# Changing an antibody Fv against a phage head-tail joining protein

The binder covers a surface made largely of loops on a phage head-tail joining protein from Roseobacteraceae. The patch is rich in aspartate and glutamate, with arginines and a few hydrophobic side chains among them.

Target sequence: MGEALRHFPLENGLTDNSRDVIDLTAVLRVGNAEPSSVGGSTWNSRLAVDKAQAHVSHSAYPELEIKVGDKLRAVERPGEPWFEVLSINDRMQGRLIVELGEA

Starting Fv: VH: EVQLVQSGAEVKKPGSSVKVSCKASGYTFTGRRFSWVRQAPGQGLEWMGVINLKKGRTNYAQKFQGRVTITADESTSTAYMELSSLRSEDTAVYYCARHPPGRLSILLYWGQGTLVTVSS VL: NFMLTQPHSVSESPGKTVTISCTRSSGSIKISFVQWYQQRPGSAPTTVIYENNKRPSGVPDRFSGSIDSSSNSASLTISGLKTEDEADYYCQSIDPPKLIWVFGGGTKLTVL

Binder residues carry H: for the heavy chain or L: for the light chain, and target residues have no prefix. Numbering is sequential along each chain. All structures and changes in binding described here are predictions, not measurements.

At the start, H:Arg33, H:Lys55 and H:Arg57 form salt bridges with a cluster of acids, Asp20, Glu63 and Glu65. CDR-H3 runs beside Val21 and Ile22, while the light chain reaches Arg6, Asp23, Tyr61 and Val75. Each mutant is compared with the baseline, the best design so far.

## L:I31D

L:Ile31 in CDR-L1 only grazes Ala4, Asp23 and Thr25. Changing it to aspartate is predicted to weaken binding greatly, and no reliable pose emerges. The new charge may repel Asp23, or the isoleucine may support the loop's shape.

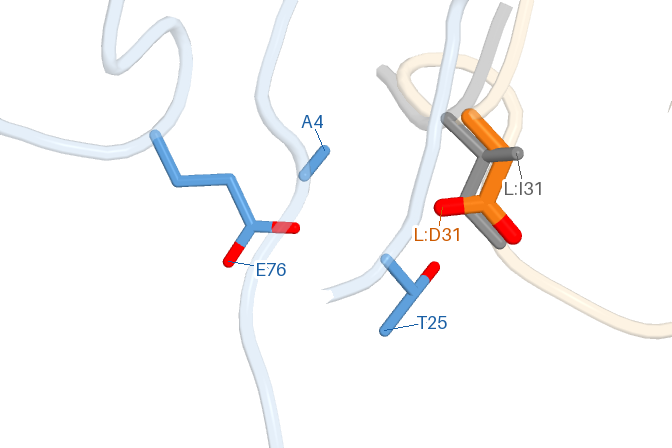
L:I31D is shown with the old side chain in gray, the new one in orange, and target residues Ala4, Thr25 and Glu76 in blue. These views use one predicted model apiece and draw its polar contacts as dashes; only those that persist from model to model count as bonds in the text.

## H:L104D

Aspartate replaces H:Leu104, a CDR-H3 residue resting against Ile22. The mutant scores far below the baseline and cannot be placed with confidence. A carboxylate probably fits poorly between hydrophobic Ile22 and acidic Asp20.

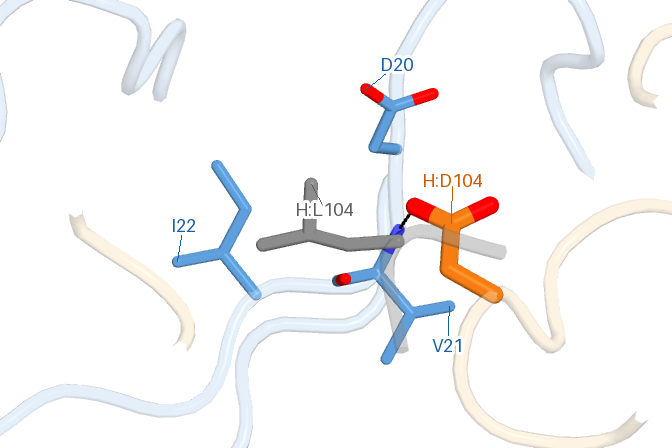
H:L104D is shown beside Asp20, Val21 and Ile22.

## L:L99K

In CDR-L3, L:Leu99 lies against Glu63 and is changed to lysine. This mutant is predicted to bind much worse. Without a trustworthy pose the cause is uncertain, but stripping water from lysine can cost more than a nearby acid repays.

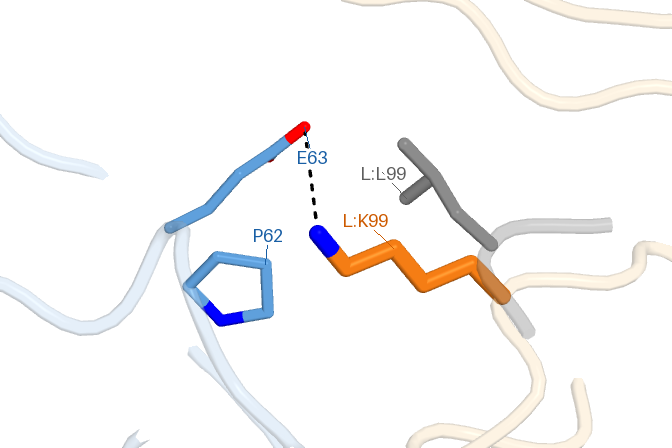
L:L99K appears with Pro62 and Glu63.

## H:R57K

H:Arg57 in CDR-H2 forms a salt bridge with Glu63. With lysine in its place, the design scores below the baseline, which is still the starting Fv. There is no dependable pose to explain the loss, though keeping the positive charge is evidently not enough.

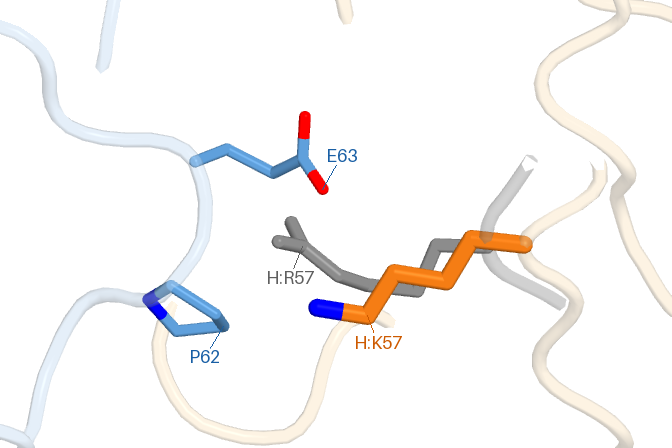
H:R57K is drawn next to Pro62 and Glu63.

## L:F33Y

L:Phe33 in CDR-L1 leans on Arg6 and makes a backbone hydrogen bond to Asp23. Tyrosine here is predicted to strengthen binding, and the change is carried forward. The ring still meets Arg6, although the hydrogen bond is gone. The hydroxyl may suit these polar surroundings, but no new contact accounts for the gain.

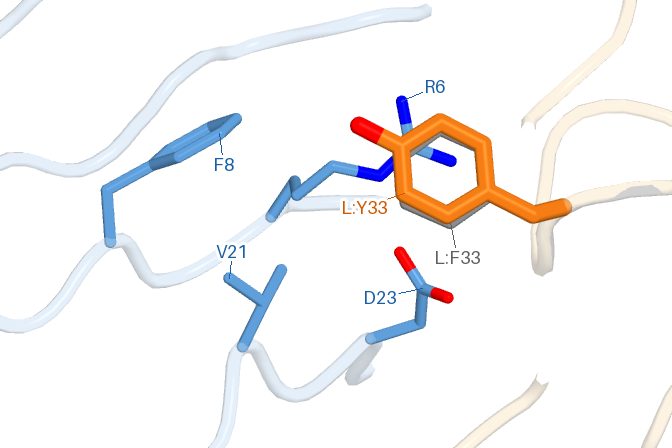
L:F33Y is shown among Arg6, Phe8, Val21 and Asp23.

## H:L104P

In the new baseline H:Leu104 sits against Asp20, and it now becomes proline. The mutant scores above the baseline and replaces it.

Proline keeps the Asp20 contact, and H:Arg103 settles onto Val21. Meanwhile H:Gly102 loses a backbone hydrogen bond with Asn17, and L:Ser32 and L:Leu99 ease away from Asp23 and Glu63, respectively. Proline restricts the backbone, so it may hold CDR-H3 in a binding shape well enough to outweigh those losses.

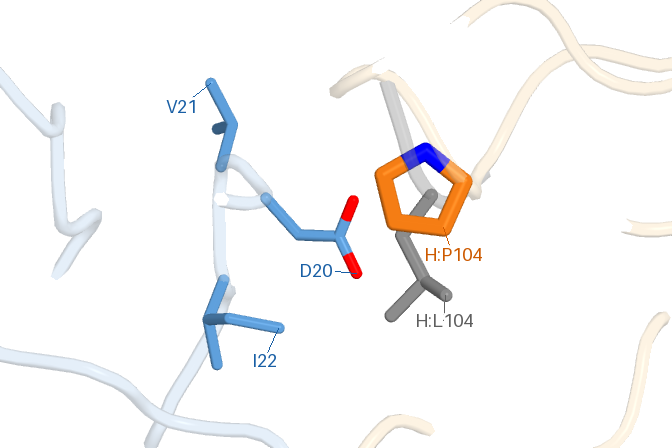
H:L104P appears alongside Asp20, Val21 and Ile22.

## H:R103W

Tryptophan replaces H:Arg103, the CDR-H3 residue now touching Val21. Predicted binding weakens sharply, and the complex has no well-defined pose. The broad, rigid ring may not fit where a flexible arginine does.

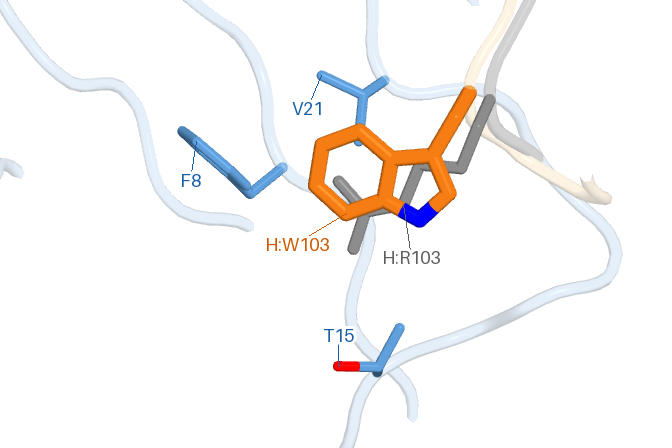
H:R103W is drawn with Phe8, Thr15 and Val21.

## H:G31D

H:Gly31 in CDR-H1 has no lasting contact with the target. Its aspartate mutant is predicted to bind worse. The aspartate finds no steady partner either, and although H:Pro101 now touches Asn17, Glu63 loses its salt bridge with H:Arg33 and its hydrogen bond with H:Asn52. The added charge or reduced backbone freedom seems to disturb neighbouring residues.

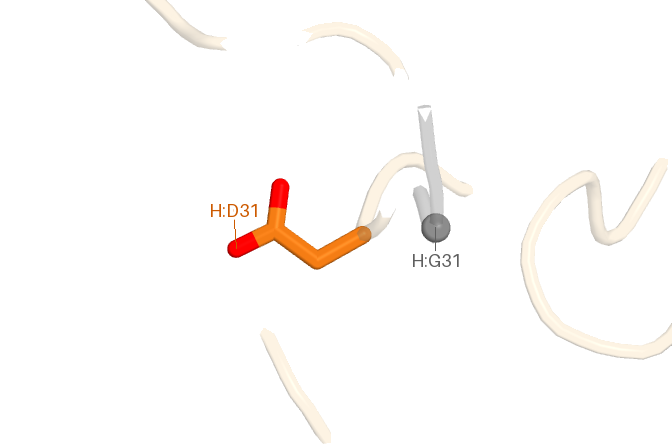
H:G31D is shown with the old binder laid onto the new pose and no target residue near enough to draw.

## L:Y33R

L:Tyr33, whose ring rests on Arg6, is changed to arginine. The result scores below the baseline, so tyrosine stays. The arginine forms a salt bridge with Asp23 and touches Arg6 and Val21, while L:Ser32 returns to Asp23. However, its positive charge lies close to that of Arg6. This repulsion and the loss of the ring probably outweigh the added contacts.

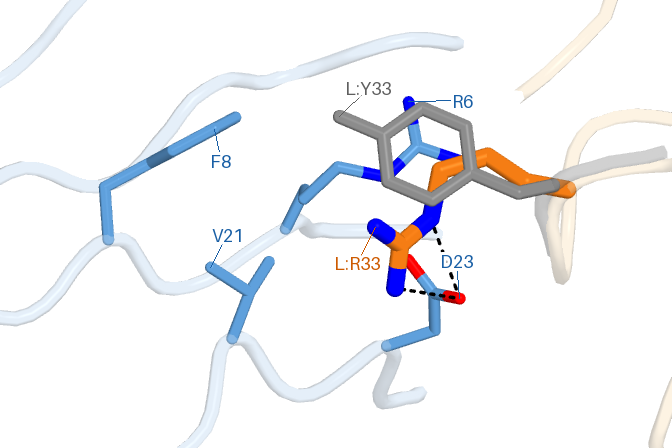
L:Y33R appears among Arg6, Phe8, Val21 and Asp23.

## L:P97L

L:Pro97 in CDR-L3 nestles against Tyr61. With leucine there, the Fv is predicted to bind far worse and has no reliable placement. Proline often pairs well with aromatic rings, and here it may also set the turn of the loop.

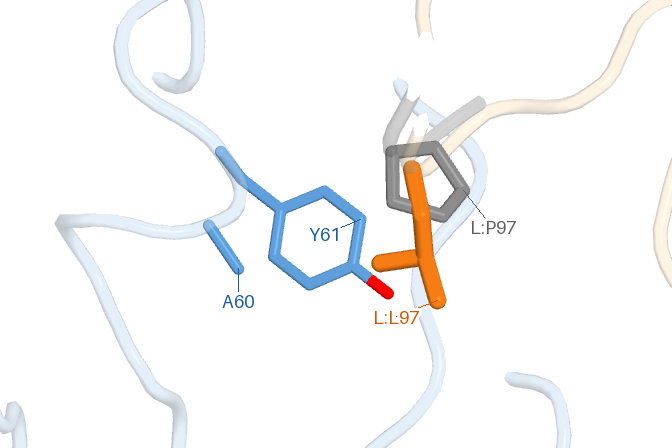
L:P97L is shown near Ala60 and Tyr61, with the mutant laid onto the baseline's pose.

## L:L99H

Histidine replaces L:Leu99, which in this baseline only brushes Glu63. The change is predicted to weaken binding. Histidine makes no stable contact, H:Asn52 loses its hydrogen bond to Glu63, and L:Pro97 leaves Tyr61, though H:Lys54 gains packing against Ser18. Together with the lysine result, this suggests that a nonpolar side chain here helps seat the surrounding loops.

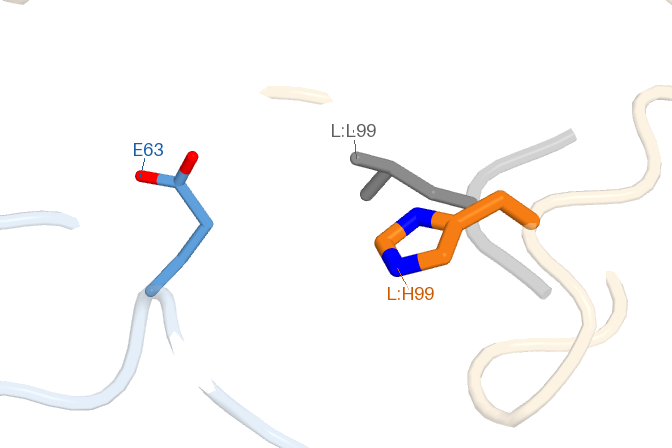
L:L99H is drawn beside Glu63.

## H:G102N

H:Gly102 in CDR-H3, hydrogen-bonded backbone to backbone with Val21, becomes asparagine. The mutant scores below the baseline. The hydrogen bond survives, asparagine touches Asn17, and H:Lys54 packs against Ser18, so the contacts do not explain the drop. The loop may favor a conformation that glycine adopts more easily.

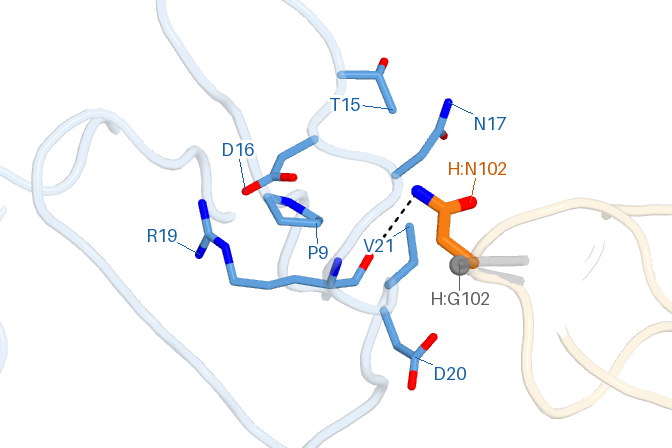
H:G102N appears with nearby target residues, including Asn17, Arg19, Asp20 and Val21.

## H:R57I

H:Arg57, still paired with Glu63, is changed to isoleucine. Predicted binding is about unchanged, and the baseline keeps arginine. Isoleucine lies against Glu63, H:Lys54 gains a salt bridge with Glu65, and H:Pro104 reaches Val21. These gains may offset the lost salt bridge, which appears to be replaceable.

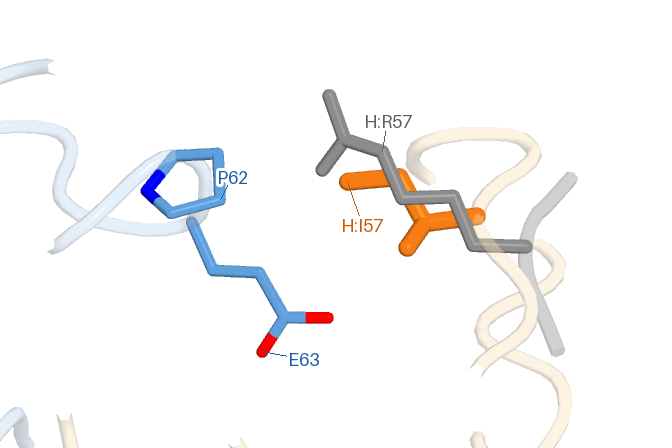
H:R57I is shown next to Pro62 and Glu63.

## L:P96S

L:Pro96 in CDR-L3 rests against Asp23. The serine mutant is predicted to bind better and becomes the baseline. Serine keeps the Asp23 contact, H:Gly102 regains its backbone hydrogen bond with Asn17, and L:Leu99 closes on Glu63 again. A less constrained CDR-L3 may let both chains settle more snugly.

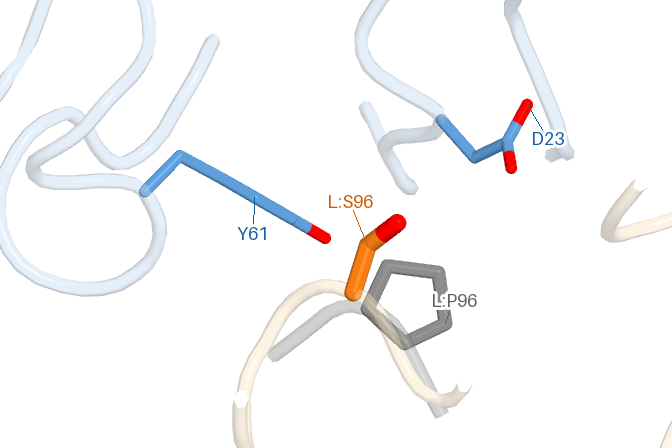
L:P96S is drawn with Asp23 and Tyr61.

## L:K30E

Glutamate replaces L:Lys30 in CDR-L1. In the baseline, this lysine forms a salt bridge with Glu80, lies against Val75 and hydrogen-bonds to that residue's backbone, while its own backbone bonds to Arg6. The mutant scores far below the baseline, with no credible pose. Reversing the charge probably turns attraction to Glu80 into repulsion.

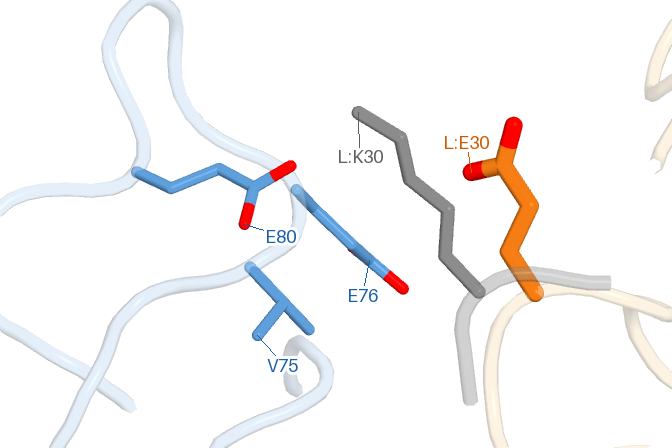
L:K30E appears beside Val75, Glu76 and Glu80.

## H:P104A

H:Pro104, in contact with Asp20, is changed to alanine. This is predicted to weaken binding, so proline stays. Alanine touches Asp20 too, which supports the idea that proline's advantage comes from shaping the loop.

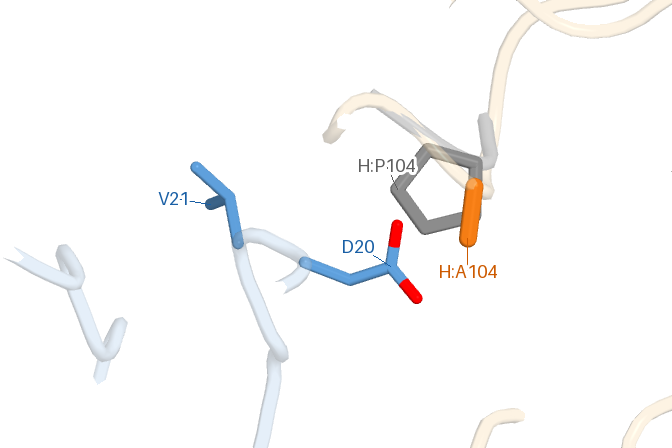
H:P104A is shown with Asp20 and Val21.

## The design with L:F33Y, H:L104P and L:P96S

The best design carries these three changes. It is predicted to bind far better than the starting Fv, and its interface is modelled with confidence.

Final Fv: VH: EVQLVQSGAEVKKPGSSVKVSCKASGYTFTGRRFSWVRQAPGQGLEWMGVINLKKGRTNYAQKFQGRVTITADESTSTAYMELSSLRSEDTAVYYCARHPPGRPSILLYWGQGTLVTVSS VL: NFMLTQPHSVSESPGKTVTISCTRSSGSIKISYVQWYQQRPGSAPTTVIYENNKRPSGVPDRFSGSIDSSSNSASLTISGLKTEDEADYYCQSIDSPKLIWVFGGGTKLTVL

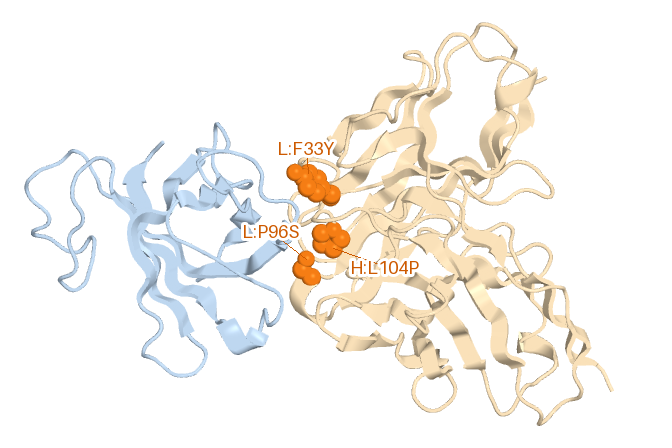
The final complex is shown with the target in pale blue, the binder in pale orange, and the side chains changed by L:F33Y, H:L104P and L:P96S as orange spheres.

## What this target wants from a binder

The predictions favor positive side chains facing the target's acids: H:Arg33 at Asp20 and Glu63, H:Lys55 at Glu65, and L:Lys30 at Glu80. Glu63 also takes a hydrogen bond from H:Asn52 and a salt bridge from H:Arg57, where isoleucine does about as well but lysine does worse.

Along Asn17 to Val21, they favor a CDR-H3 with small H:Gly102, flexible H:Arg103 and rigid H:Pro104. The light chain does best with aromatic L:Tyr33 on Arg6, small L:Ser96 on Asp23, L:Pro97 on Tyr61 and nonpolar L:Leu99 beside Glu63.

The predictions argue against acids at L:30, L:31, H:31 and H:104, and against the larger side chains tried at H:102, H:103 and L:97. Positive charge needs careful placement even on this acidic surface, since both arginine at L:33 and lysine at L:99 are predicted to weaken binding.